The target was a YdhG-like domain-containing protein from Actinomycetes.

Target sequence: MTKPTSIDEHLASLDGRAASRLRELRALIHEAAPEVTEALTWGNPAFLHPSGMILVIVGTYAAHANLAVTPSTREAFAAELTEFGTGKGTVKLPDDQPVPTDLLRRMVAYRLAEYEQRGVTWM

Starting minibinder sequence: SEEEDREEVFFHFIDYQRELYRLYKKYGSEKKFRAAAHRLLREDPGLSSRRIKRVIDFFLRAVEEMEQ

All structures and binding outcomes described here were computed rather than measured.

## Step 1: Glu7→Val + Ala62→Phe

Computed against the starting design, which served as the reference, Glu7→Val + Ala62→Phe was negative for binding. The binder's Glu7, on helix 1, had hydrogen-bonded to target His64 and Asn66, while its Ala62, on helix 3, lay against target Trp42. The variant could not be placed reliably and was discarded. Lost hydrogen bonds or added bulk could each have been responsible.

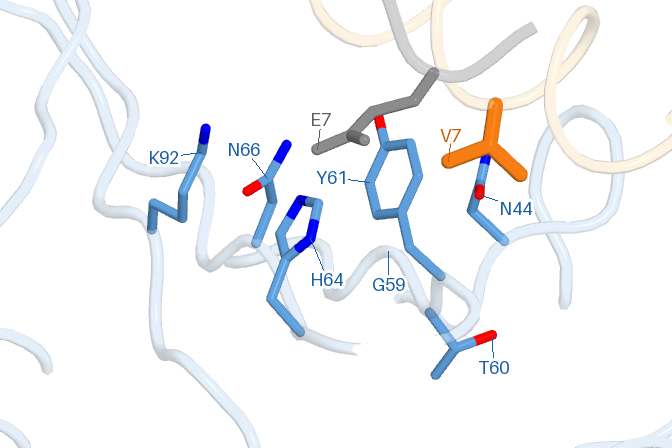
Glu7→Val near target Tyr61, His64 and Asn66, with the old side chain gray, the new one orange and target residues blue. The close-ups each come from a single predicted structure, whose polar contacts are dashed; the text goes by what most predictions agree on, which may be fewer bonds.

## Step 2: Asp15→Ser

Predicted binding for Asp15→Ser was far weaker than for the reference, which was retained. Asp15, on helix 1, had hydrogen-bonded to the backbone of target Lys88 and Gly89, and with serine no convincing complex emerged. The shorter, uncharged side chain probably could not hold this loop as a carboxylate did.

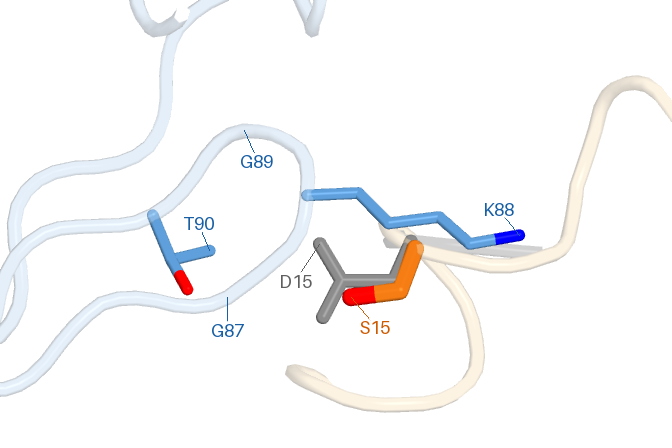
Asp15→Ser laid onto the reference pose, beside target Gly87, Lys88 and Gly89.

## Step 3: Glu7→Tyr + Asp15→Arg

Glu7→Tyr + Asp15→Arg was predicted to be neutral for binding and was not adopted. The binder sat differently: Tyr7 lay against target Ala68, Lys88 to Thr90 and Trp122 and hydrogen-bonded to the Val69 backbone, while binder Arg15 only grazed Trp122. The tie therefore did not show that the original arrangement tolerated either mutation.

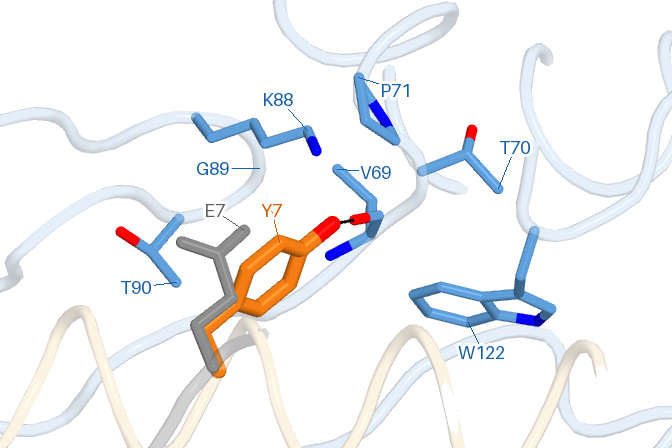
Glu7→Tyr near target Val69, Thr90 and Trp122, with the old binder laid onto the new pose.

## Step 4: Phe11→Gln

Carrying Phe11→Gln, the modelled complex appeared far more stable, and this variant became the reference. Phe11, on helix 1, had covered target Gly59, Tyr61, Asn66, Ala68 and Thr90; glutamine instead hydrogen-bonded to Thr90. Binder Glu7 gained a salt bridge to target Lys92, and binder Phe13 replaced Phe10 against target Trp42. This partly polar strand surface seemed to suit an amide better than a bulky ring.

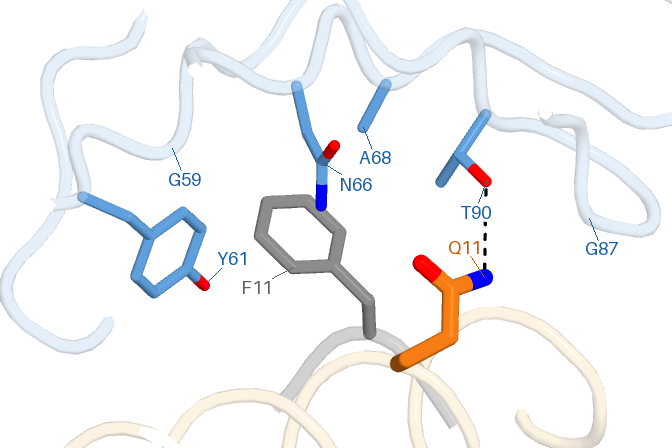
Phe11→Gln among target Tyr61, Asn66, Ala68 and Thr90.

## Step 5: Ile14→Asn

Once Ile14→Asn was in the sequence, predicted affinity was lower, so isoleucine stayed. It had packed from helix 1 against target Thr90, whereas asparagine only brushed Gly89, Thr90 and Trp122. The salt bridge to target Lys92 also disappeared. The site appeared to need more nonpolar bulk than asparagine offered.

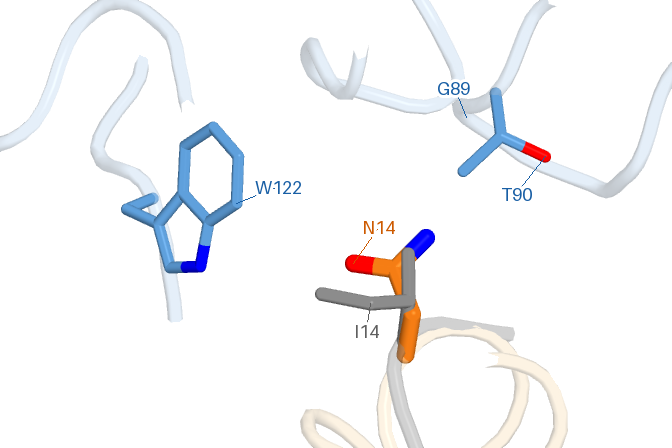
Ile14→Asn beside target Gly89, Thr90 and Trp122.

## Step 6: Tyr21→Met

With Tyr21→Met, computed binding went down sharply, and the reference stood. Both side chains reached target Met123 from helix 1, but in the variant binder Arg18 lost its packing against target Pro71 and Met123, and the Lys92 salt bridge broke. The ring may have supported neighbouring contacts that new packing by binder Phe10 and Ile14 could not replace.

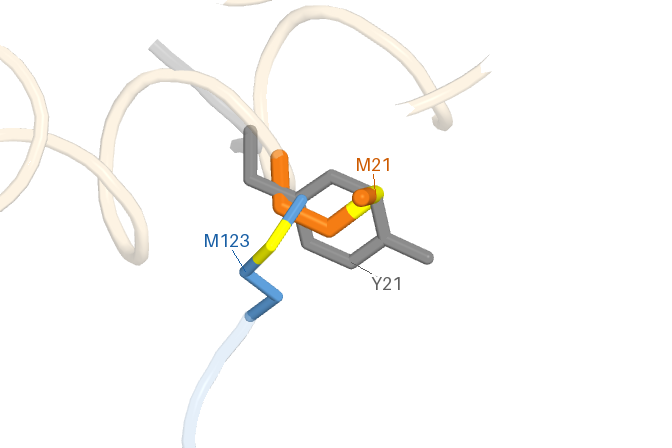
Tyr21→Met beside target Met123.

## Step 7: Arg6→Leu

Computed against the reference, Arg6→Leu was negative for binding and was dropped. Arg6, early in helix 1, had only skimmed target Thr60 and Tyr61, and leucine made no lasting contact. Elsewhere, contacts were both gained and lost, the Lys92 salt bridge among the losses, leaving no clear cause.

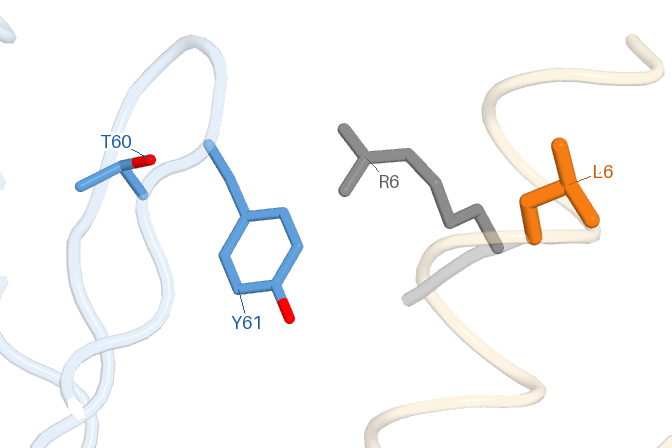
Arg6→Leu near target Thr60 and Tyr61.

## Step 8: Glu3→Leu + Arg6→Lys + Met66→Val

Modelled binding for Glu3→Leu + Arg6→Lys + Met66→Val seemed weaker than for the reference, and none was kept. Glu3 had hydrogen-bonded to the backbone of target Ala62, but neither Leu3 nor Lys6 engaged the target steadily. On helix 3, Val66 kept methionine's contact with target Trp42 but not Met123. Losses at either end of the interface could have mattered.

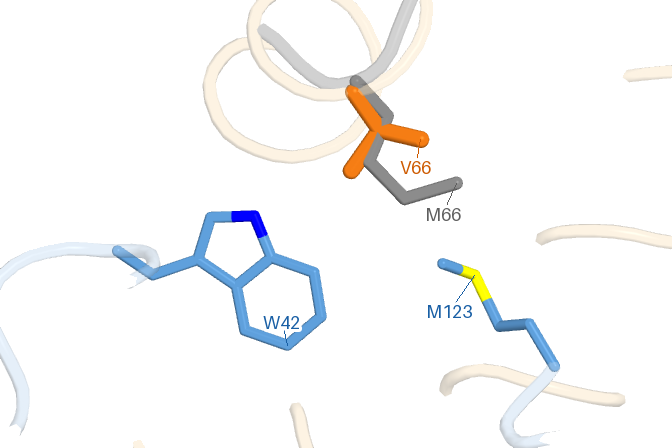
Met66→Val near target Trp42 and Met123.

## Step 9: Glu7→Phe + Phe10→Asp + Arg18→Val

Glu7→Phe + Phe10→Asp + Arg18→Val was predicted to be strongly destabilizing for binding and was rejected. Glu7 had bonded to target His64 and Lys92, Phe10 had rested on target Asn44, and Arg18 had hydrogen-bonded to the backbone of target Thr121 and Trp122. No dependable complex was obtained, and the effects of these helix 1 mutations could not be separated.

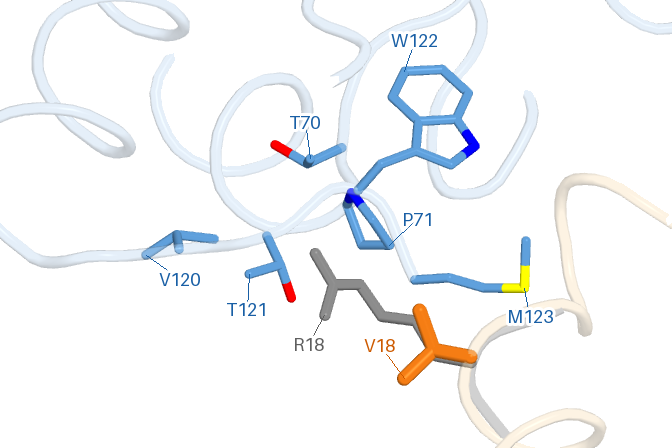
Arg18→Val laid onto the reference pose, near target Pro71, Thr121, Trp122 and Met123.

## Step 10: Gln17→Ala + Ala35→Lys

Carrying Gln17→Ala + Ala35→Lys, the modelled complex appeared more stable, and both mutations entered the reference. On helix 1, Ala17 gave up a hydrogen bond to target Trp122 but still nestled against Trp122 and Met123. Lys35, on helix 2, had no regular target partner. Binder Glu7 exchanged its Lys92 salt bridge for a hydrogen bond to target Asn66, and binder Phe10 reached target Ile57. A smaller residue at 17 may have let the helix resettle, although neither mutation was tested alone.

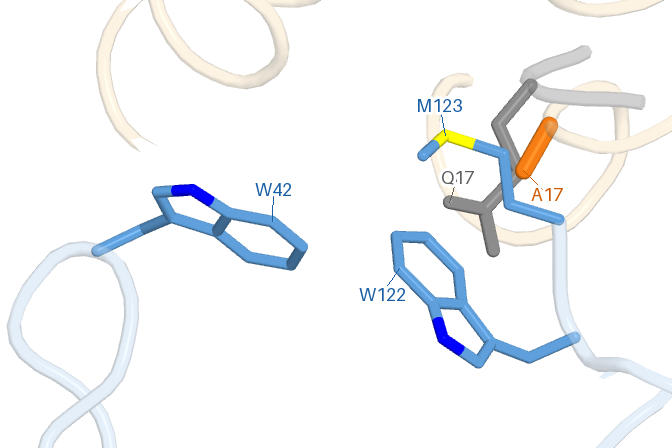
Gln17→Ala near target Trp42, Trp122 and Met123.

## Step 11: Glu7→Phe

Once Glu7→Phe was introduced, expected affinity was far lower, and glutamate was retained. Phenylalanine could not reproduce the hydrogen bonds to target His64 and Asn66, and the binder's placement became uncertain. This single mutation suggested that the reference arrangement relied on polar contacts here; tyrosine had been tolerated only alongside Asp15→Arg, in another pose.

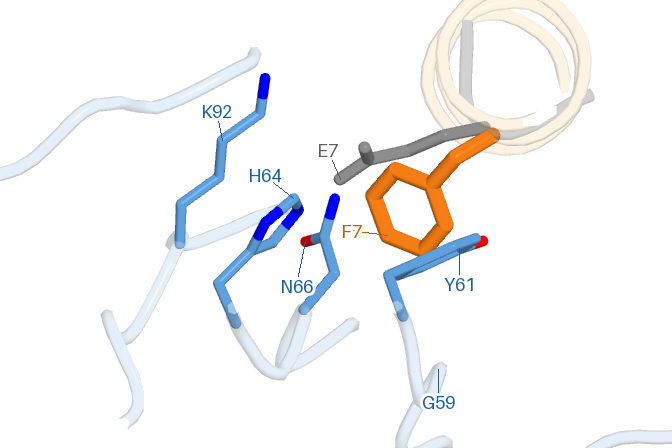
Glu7→Phe laid onto the reference pose, near target Tyr61, His64, Asn66 and Lys92.

## Step 12: Phe13→Met + Ile14→Leu + Val63→Phe

With Phe13→Met + Ile14→Leu + Val63→Phe, predicted binding fell steeply, and the variant was set aside. Phe13 had packed against target Trp42 and Trp122, Ile14 against target Ala68, Gly89 and Thr90, and Val63, on helix 3, against target Met123. No trustworthy pose remained. As every replacement was hydrophobic, shape probably mattered at one or more of these positions.

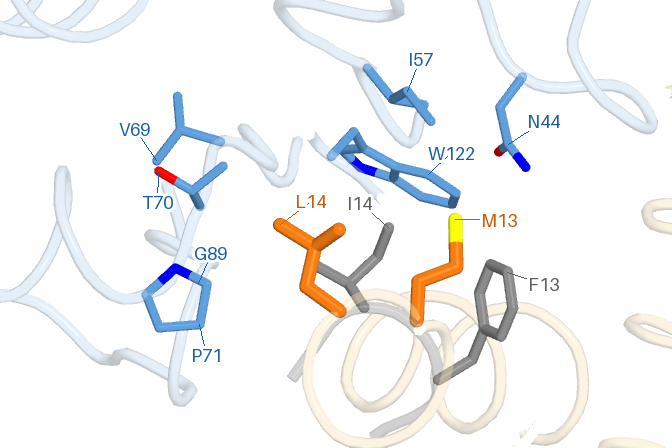
Ile14→Leu and Phe13→Met near target Asn44, Ile57, Gly89 and Trp122.

## Step 13: His12→Tyr

Computed against the reference, His12→Tyr was flat for binding and was not carried forward. Although position 12 lay on helix 1 between interface residues, neither side chain met the target consistently, which probably explained the indifference.

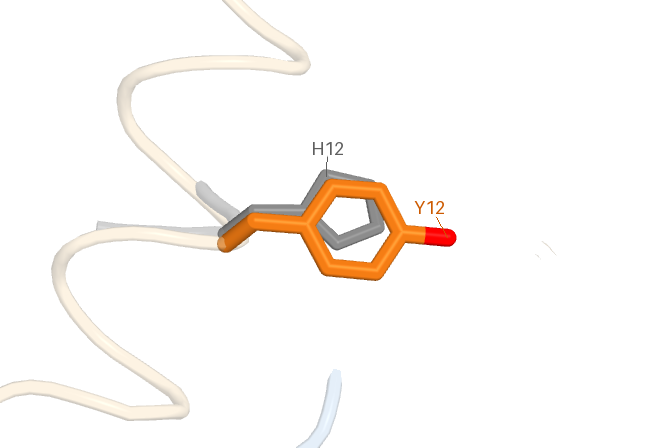
His12→Tyr, with no target residue close enough to be drawn.

## Step 14: Gln11→Asn + Leu47→Ile + Met66→Glu

Predicted binding for Gln11→Asn + Leu47→Ile + Met66→Glu was stronger, making this the new reference. The shorter Asn11 stayed against target Thr90 but moved its hydrogen bond to target Asn66. Binder loop residue 47 made no persistent contact in either form. Glu66 kept methionine's packing against target Trp122 while losing Trp42 and Met123. The redirected hydrogen bond was a plausible source of the gain, but no variant isolated it.

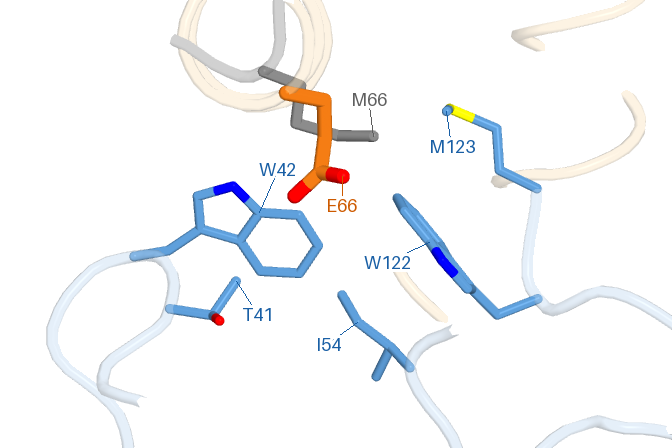
Met66→Glu near target Trp42, Trp122 and Met123.

## Step 15: Asp44→Glu

Asp44→Glu was predicted to be neutral for binding, leaving the reference unchanged. Asp44, in a binder loop, had formed a salt bridge with target Lys88, which the longer glutamate scarcely touched. That ion pair apparently contributed little, as is common where water competes for the charges.

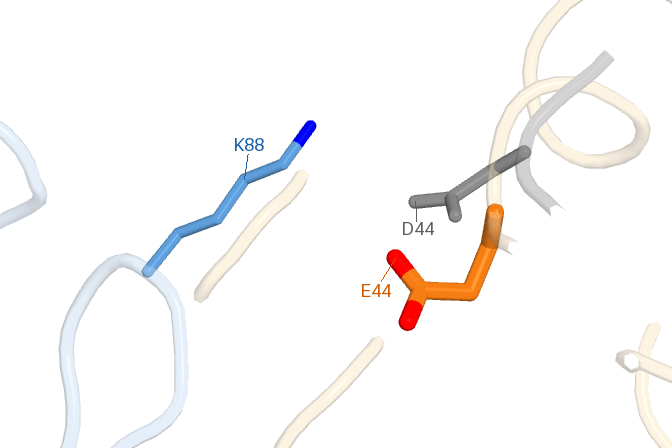
Asp44→Glu beside target Lys88.

## Step 16: Arg18→Tyr + Tyr21→Phe + Glu66→Trp

Carrying Arg18→Tyr + Tyr21→Phe + Glu66→Trp, the modelled complex appeared less stable, and the reference was kept. Trp66 spread across target Trp42, Met53, Ile54, Trp122 and Met123, and binder Tyr18 and Phe21 both touched Met123. However, arginine's hydrogen bonds to target Thr121 were gone. Their loss may have outweighed the broader packing, though the individual effects were unresolved.

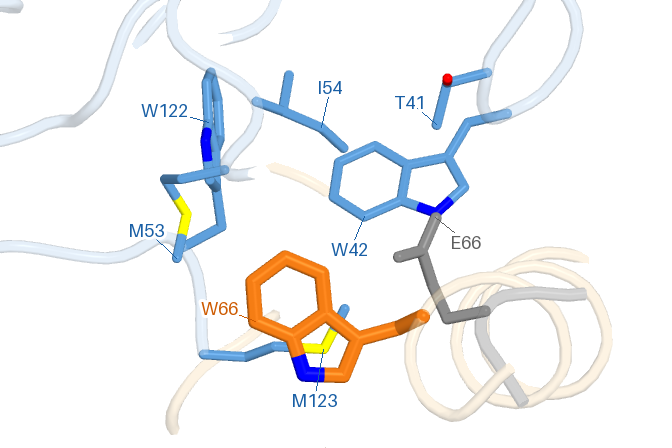
Glu66→Trp among target Trp42, Met53, Ile54, Trp122 and Met123.

## The final design and the target's preferences

The best design was that of step 14, with predicted binding far stronger than at the start. Its net changes were Phe11→Asn + Gln17→Ala + Ala35→Lys + Leu47→Ile + Met66→Glu.

Final sequence: SEEEDREEVFNHFIDYARELYRLYKKYGSEKKFRKAAHRLLREDPGISSRRIKRVIDFFLRAVEEEEQ

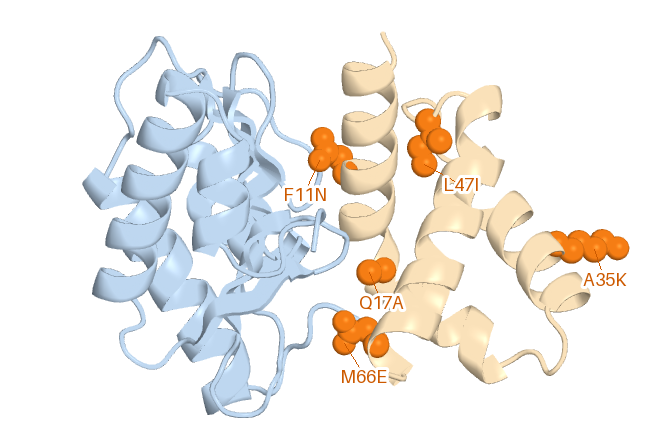
The whole final complex, with the target pale blue, the binder pale orange and side chains that differ from the start as orange spheres.

The predictions favored an interface carried by helix 1, with polar anchors along its length. These were Glu7 at target His64, an amide at 11 near target Asn66 and Thr90, and Asp15 at the backbone of target Lys88 and Gly89. Glu3 at target Ala62 and Arg18 at target Thr121 probably helped too, though they were changed only in combination.

Around these anchors, the predictions favored well-fitted nonpolar packing: Ile14 against target Thr90, Tyr21 against target Met123 and, on less direct evidence, Phe10 and Phe13 against target Trp42 and a small Ala17 against target Trp122. Helix 3 added Phe58 and Ala62 beside Trp42, while binder positions 12 and 44 tolerated the mutations tried.

In this pose, the predictions disfavored phenylalanine at 7 or 11, asparagine at 14, serine at 15, methionine at 21 and leucine at 6. Overall, they favored well-placed hydrogen bonds and matching shape over added hydrophobic bulk.